# Binder design review: GrpB

The target is the bacterial glutamate-rich protein GrpB.

Target sequence: MRKVEVLDYQTEWPLLFEKEKKVLHQLFQENSHVVFHIGSTAVPGLAAKPIIDLMPVVYNLHRTDALNEEMEQLGYVVKGENGLPGRRYFEKGGDYRTHHVHLFQIGNQEIIRHLAFRDYLRAHPKEAQRYGQLKKESALQYPNDIAAYIEAKMTVVKEIEQLALHWYKTTK

Starting binder sequence: QMSLAALLAAANSGSDLAGPSSPEFTREVNAMSKEEEIELHIRALEPDPDREISPEMIEAFRERVRSQ

Here is the predicted structure of the unmutated complex.
Amino acid sequence: MRKVEVLDYQTEWPLLFEKEKKVLHQLFQENSHVVFHIGSTAVPGLAAKPIIDLMPVVYNLHRTDALNEEMEQLGYVVKGENGLPGRRYFEKGGDYRTHHVHLFQIGNQEIIRHLAFRDYLRAHPKEAQRYGQLKKESALQYPNDIAAYIEAKMTVVKEIEQLALHWYKTTK
Amino acid sequence: QMSLAALLAAANSGSDLAGPSSPEFTREVNAMSKEEEIELHIRALEPDPDREISPEMIEAFRERVRSQ
């Protein structure tokens, strides 16, 4: 049974990101342009599940498929696209998830979606606090039902996604 | 179309944006001109303090966006 745990923002989250970023940069080498910290743990002050979401952006997506065994040796489960065409998705930690990797080729619109979401919430602390409070309330209501927890926050996530894109287009 | 298993896997990740974008997001991105989309991508990538964007990468990036 997978528990839903939402924590107040932890200052160690950026440090855990940097540790794993270095490992992924070393693996992908010149094919990796950058590894971004994304998701809620990338937003100071935002309550989140303590799972580090990383987004490597690569020049050649298919070259990354040759490294799936190496990803497995690092402890990742290889999930392929996992429902999102053009993504390579990896997860680490099983039921006690610690990391998610969302890998995209440069030019993929998903890169904008993830960065706009993160940057919008970084720039709008009141909205980040409101979203964090929703997550805490949802985790209390569905402490053992990750699917219900996700559905409870889905409407707000989609609203933020829209607001973030509009904001990104007008301020970046 | 995403299968039921893929929907459940996306829902079970717990990540904010692990699943597909909303139709509204997709519509708004697709309503941008190709040049607007290219500029937005370049700006999203340029602030990385660890890397400069090479001219070759910018051109590959422009081509990929235009071919979409």

All structures and outcomes here are computed, so prediction rather than an assay decides each comparison.

## The Ser15 loop and helices 3 and 4

The first mutant puts lysine in place of Ser15, tyrosine in place of Met57, lysine in place of Phe61 and serine in place of Gln68. Modeling suggests much looser binding, so the starting design remains the parent sequence. In it, Ser15 hydrogen-bonds to target Asp53 and His100, while Met57 and Phe61 cover target Ile106. The mutant cannot be placed reliably, and no single replacement can be blamed.

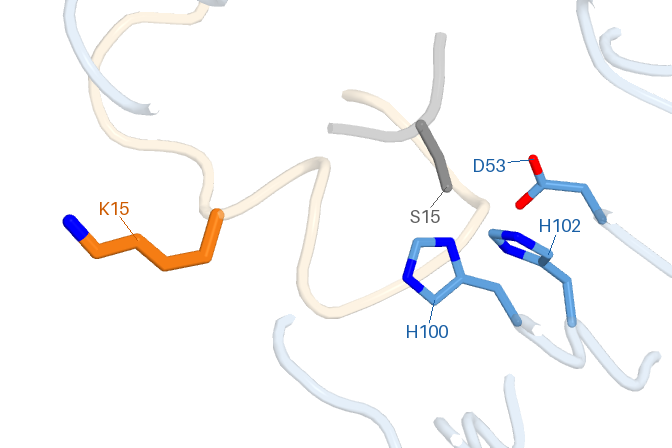
Lysine in place of Ser15, overlaid on the parent's pose near target Asp53, His100 and His102 (old side chain gray, new orange, target blue). Throughout, dashed lines are the polar contacts of just the one model drawn; the text goes by what most predictions agree on, which may be fewer bonds.

Alanine in place of Ser21 with methionine in place of His41 is predicted to make the binder stick more tightly, and both carry forward. Ala21 still rests against target Arg113, while Met41 keeps target Ile112 and trades Gly107 for Ile111. Either replacement could be responsible.

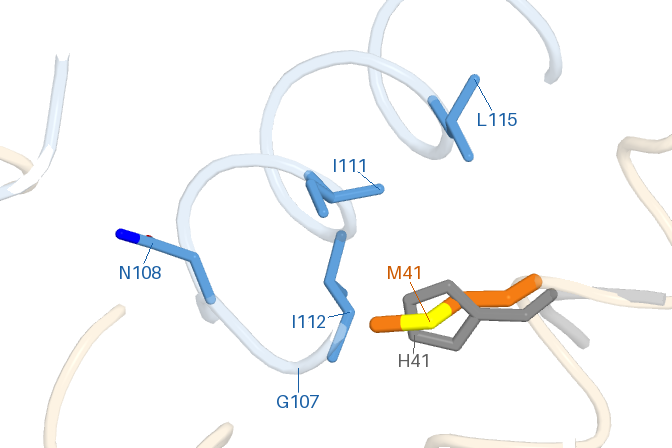
Methionine in place of His41 near target Gly107, Ile111 and Ile112, with the old binder overlaid on the new pose.

With histidine back in place of Met41 and leucine in place of Phe61, modeled binding moves upward, giving a new parent sequence. His41 hydrogen-bonds to the backbone of target Gly107, which the methionine did not do. Leu61 keeps the contact with target Ile106, so an aromatic ring seems unnecessary there.

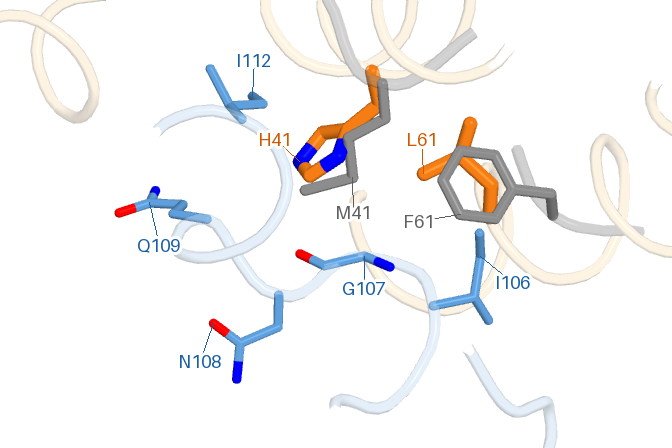
Histidine in place of Met41 and leucine in place of Phe61 near target Ile106, Gly107 and Ile112, with the old binder overlaid.

## Around target Arg113 and Tyr59

Glycine in place of Leu17 renders the binder no more or less sticky in the model, and the parent sequence stands. Packing against target Arg113, His114 and Phe117 disappears, but the backbone hydrogen bond to Arg113 survives. The main chain may matter more here than the side chain.

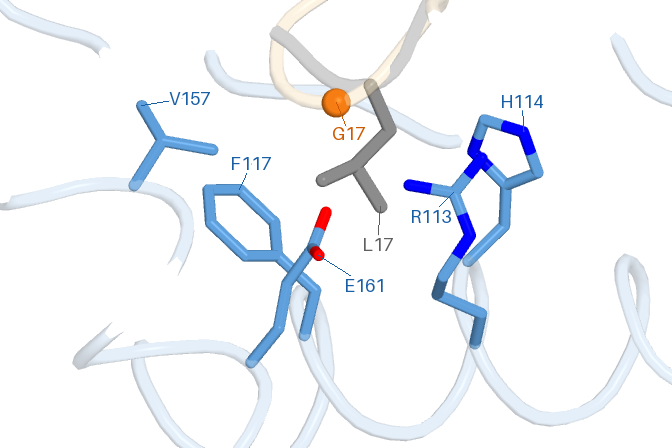
Glycine in place of Leu17 near target Arg113, His114 and Phe117.

With phenylalanine in place of Ser54 and tryptophan in place of Glu56, binding is expected to be about the same, and neither is kept. Phe54 still touches target His33 but loses the hydrogen bonds to His33 and Tyr59. Trp56 lies against that tyrosine, perhaps offsetting the loss.

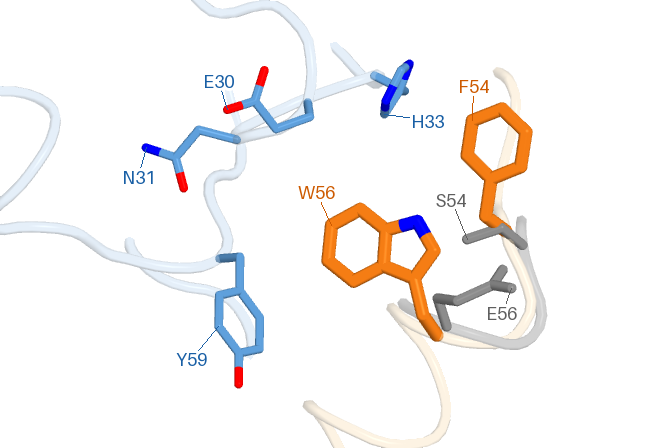
Phenylalanine in place of Ser54 and tryptophan in place of Glu56 near target His33 and Tyr59.

## The target's C-terminal helix and its neighbors

The modeled complex suggests that tryptophan in place of Arg43 does not change binding, so arginine stays. Hydrogen bonds to the backbone of target Tyr168 and Lys169 give way to packing against Tyr168, while contact with Lys172 persists. This site appears to accept either chemistry.

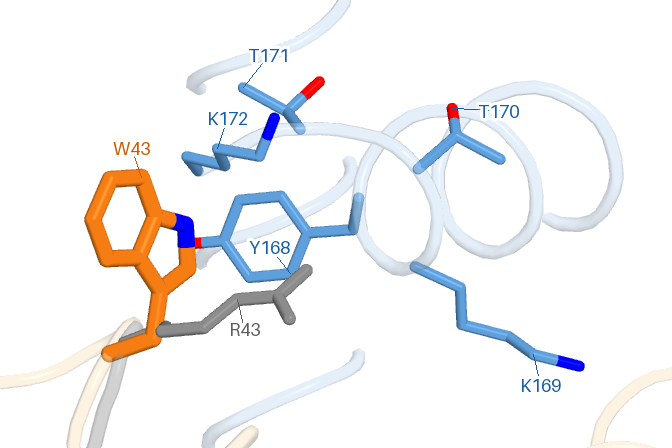
Tryptophan in place of Arg43 near target Tyr168, Lys169 and Lys172.

Leucine in place of Ala44 with aspartate in place of Arg51 is predicted to make the binder stick far less tightly, and both are dropped. In the parent sequence, Ala44 fits against target Leu115 and Tyr168, and Arg51 against target Phe36. Leucine may be too bulky, or the charge reversal disruptive, but there is no dependable mutant complex to tell which.

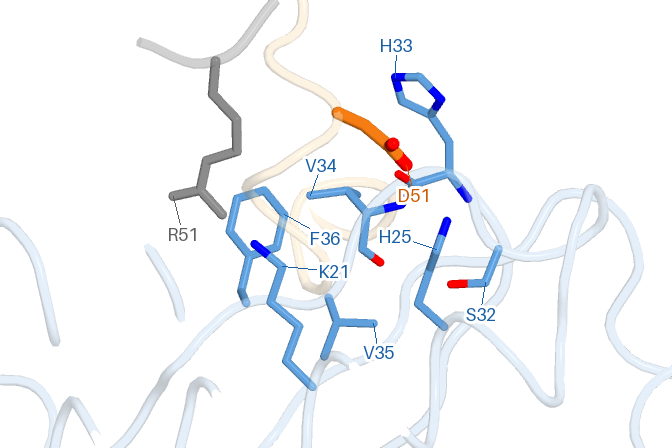
Aspartate in place of Arg51, overlaid on the parent's pose near target Lys21, His33 and Phe36.

With serine in place of Glu28, computed binding moves neither up nor down, and glutamate is retained. Serine only grazes target Leu165 and Lys169 and loses the salt bridge to the lysine, suggesting that this ion pair is dispensable.

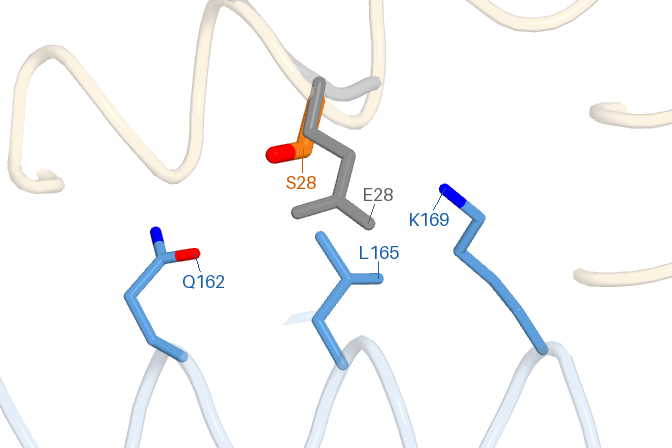
Serine in place of Glu28 near target Gln162, Leu165 and Lys169.

Valine in place of Ala11 with lysine in place of Leu40 renders the modeled binder far less sticky, and the mutant is set aside. Ala11 touches target Ala147, and Leu40 nestles among target Ile112, Tyr168 and Lys169. A positive charge in that largely nonpolar site, beside another lysine, is a plausible cause. However, the mutant's placement is uncertain, and valine may contribute.

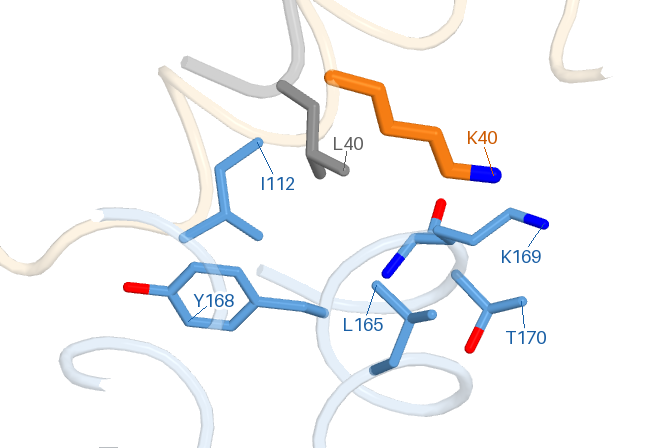
Lysine in place of Leu40, overlaid on the parent's pose near target Ile112, Tyr168 and Lys169.

With serine in place of Pro47, binding is expected to improve, and this mutant becomes the parent sequence. Proline has no consistent partner, whereas serine hydrogen-bonds to target Asp119, and neighboring binder Asp48 gains contact with target Phe36. The benefit may come from the hydroxyl or from a freer backbone at the end of helix 3.

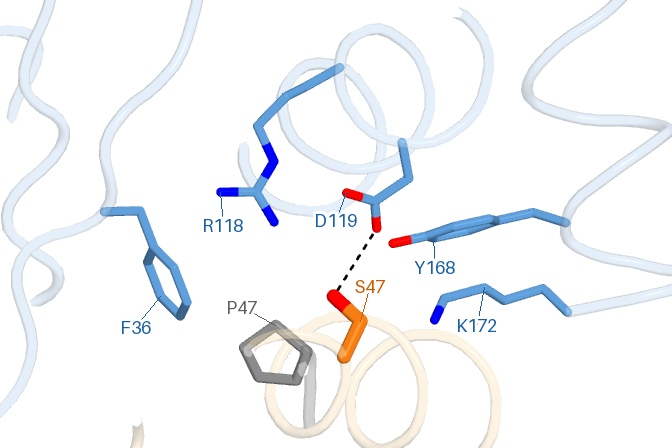
Serine in place of Pro47 near target Phe36, Arg118 and Asp119.

## Around target Arg2 and Lys49

The next mutant has tryptophan in place of Ala11, aspartate in place of Gly14, tyrosine in place of Ala60 and histidine in place of Arg64. Modeling suggests no change in binding, and none is kept. Asp14 forms salt bridges with target Arg2 and Lys49, Trp11 meets target Ile150, and Tyr60 reaches target Ile106. Losses may cancel these gains: His64 hardly reaches target Gln105, and binder Ser47 and Asp48 lose their polar links to target Asp119, Arg118 and Arg122.

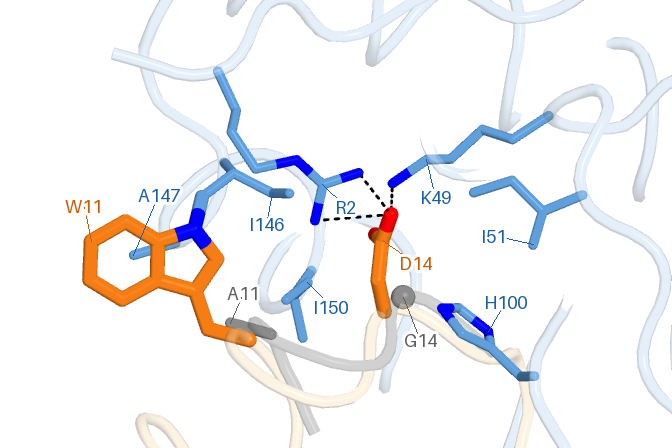
Aspartate in place of Gly14 and tryptophan in place of Ala11 near target Arg2, Lys49 and Ile150.

Aspartate in place of both Ser13 and Gly14, lysine in place of Glu24 and leucine in place of Met57 are together predicted to make the binder stick more tightly. All four carry forward. Asp13 pairs with target Arg87, and Asp14 adds salt bridges to target Arg2, Lys49 and Arg97 where glycine offered only a backbone hydrogen bond. Lys24 settles against target Gln162, and Leu57 keeps target Tyr59 and Ile106. Matching the basic patch with acids is a likely explanation, though no replacement is isolated.

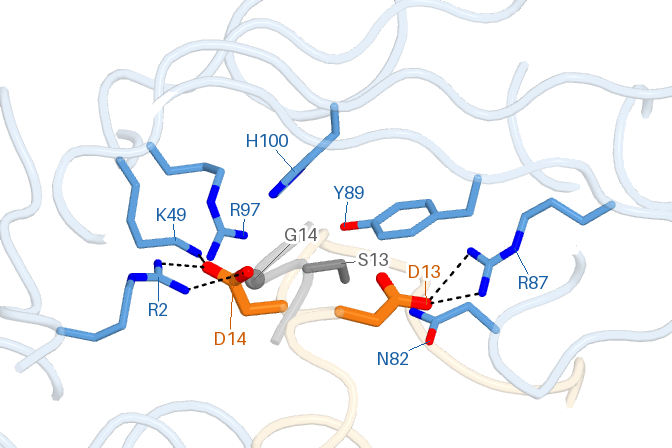
Aspartate in place of Ser13 and Gly14 near target Arg2, Lys49, Arg87 and Arg97.

## The target's Gly107 loop

With methionine in place of His41 and glutamine in place of Arg64, modeled binding moves downward, so the parent sequence stands. Met41 still touches target Gly107 and Ile112 but lacks the hydrogen bond to the Gly107 backbone. Gln64 likewise gives up arginine's bond to the backbone of target Tyr59.

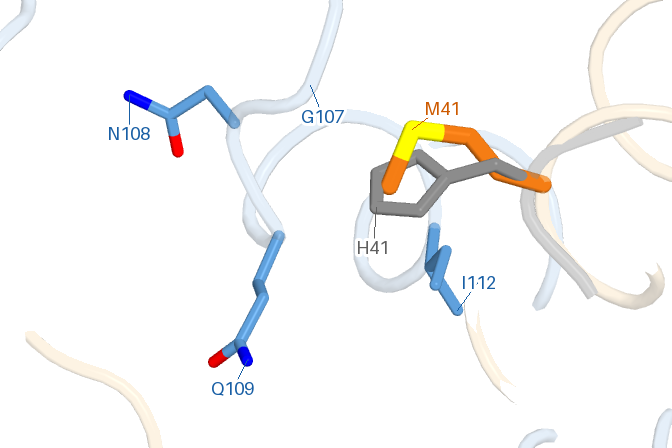
Methionine in place of His41 near target Gly107 and Ile112.

Alone, glutamine in place of Arg64 leaves the binder about as sticky in the prediction and is not adopted. It exchanges contacts with target Tyr59 and Gln105 for one with Ile106. This points to Met41 as the liability in the preceding mutant, and hints that the earlier gain with methionine owed more to Ala21.

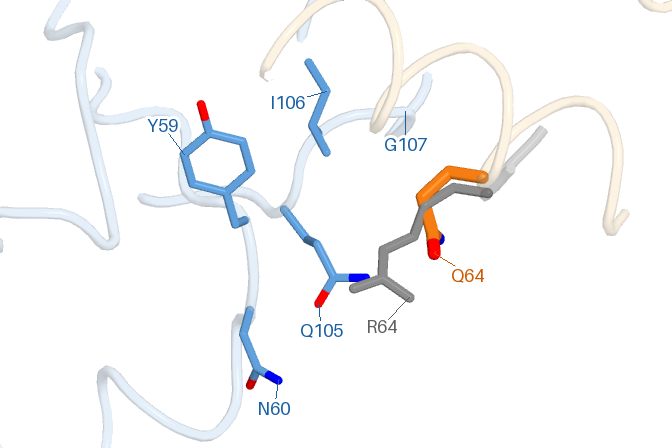
Glutamine in place of Arg64 near target Tyr59, Gln105 and Ile106.

## The target's strands at Phe36 and Asp53

With asparagine in place of Asp48, binding is expected to be essentially untouched, and aspartate stays. Salt bridges to target Arg118 and Arg122 vanish while packing against Phe36 remains, so the charge seems optional.

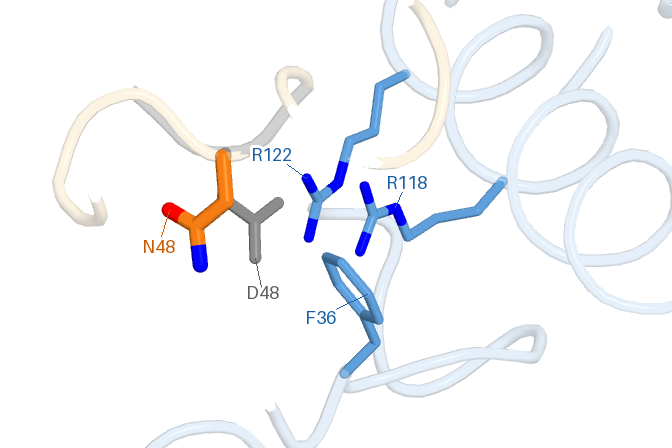
Asparagine in place of Asp48 near target Phe36, Arg118 and Arg122.

The modeled complex suggests that aspartate in place of Ser15 with isoleucine in place of Leu45 loosens binding, and both are discarded. Where serine makes only glancing contacts, Asp15 hydrogen-bonds to target His102 but brings a negative charge close to target Asp53. Ile45 keeps target Phe36 and loses Ile106. Repulsion, poorer packing or both could explain the decline.

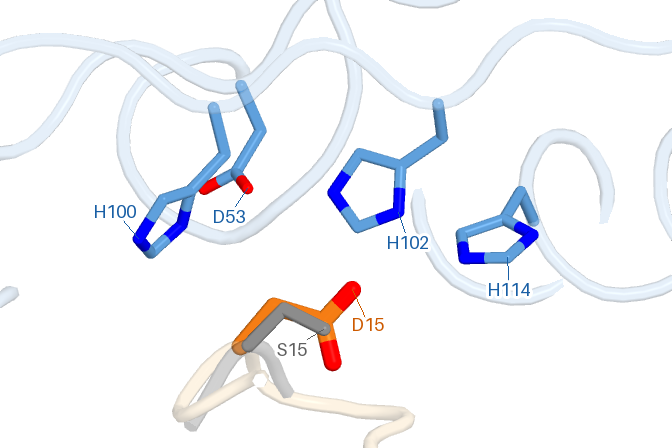
Aspartate in place of Ser15 near target Asp53, His100 and His102.

## The packing faces of binder helices 1 to 3

Lysine in place of Leu4 with proline in place of Ala5 is predicted to leave the binder sticking much as before, and neither is kept. Their contacts with target Met154, Ile150 and Glu151 disappear, although binder Met2 takes over at Met154. The start of helix 1 appears to contribute little.

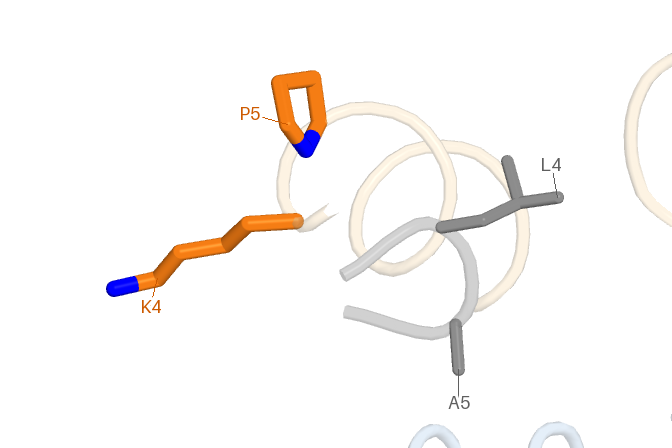
Lysine in place of Leu4 and proline in place of Ala5, with the old binder overlaid and no target residue close enough to draw.

With methionine in place of Phe25 and tyrosine in place of His41, computed binding moves sharply downward, and the parent sequence stands. Met25 keeps target Glu161 and Leu165 but loses Arg113. Tyr41 leaves target Gly107 and Ile112 for His33, Phe36, Ile106 and Ile111, perhaps because its larger ring does not fit the histidine's site. The two effects cannot be separated.

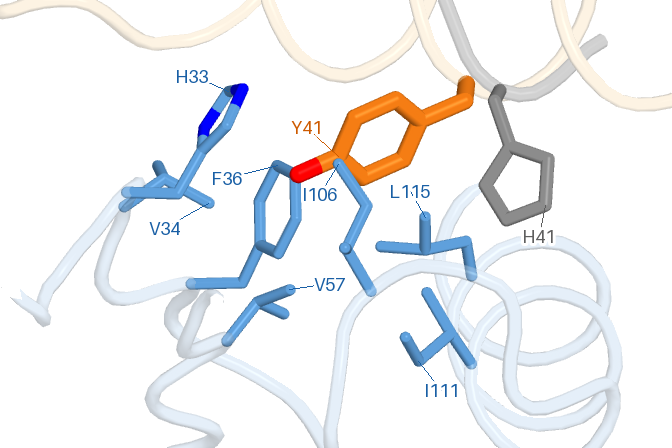
Tyrosine in place of His41 near target His33, Phe36, Ile106 and Ile111, with the old binder overlaid on the new pose.

## The whole interface

The best design, predicted to bind far better than the start, carries Asp13, Asp14, Ala21, Lys24, Ser47, Leu57 and Leu61.

Its sequence: QMSLAALLAAANDDSDLAGPASPKFTREVNAMSKEEEIELHIRALESDPDREISPELIEALRERVRSQ

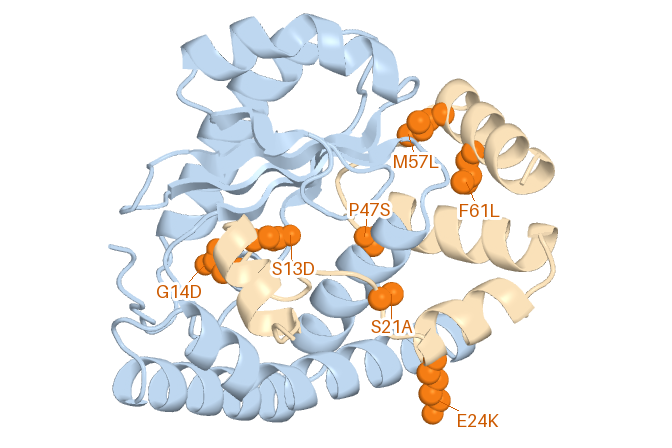
The final complex, with the target pale blue, the binder pale orange and side chains that differ from the start as orange spheres.

The predictions favor histidine at binder position 41, bonded to the backbone of target Gly107, and serine rather than proline at 47, near target Arg118 and Asp119. On evidence from combined replacements, they also favor aspartates at 13 and 14 facing the target's basic patch, and a set of nonpolar contacts: Phe25 against target Arg113 and Leu165, Leu40 and a small Ala44 against target Tyr168, and leucines at 45, 57 and 61 around target Ile106. Binder Asp16 pairs with target Lys135 and Lys153 but is never varied.

Binder positions 4, 5, 17, 28, 43, 48, 54, 56 and 64 tolerate the replacements tried. The predictions argue against methionine at 41 and, less certainly because the effects are not isolated, against tyrosine at 41, methionine at 25, either charge at 15, lysine at 40 or 61, leucine at 44, isoleucine at 45 and aspartate at 51.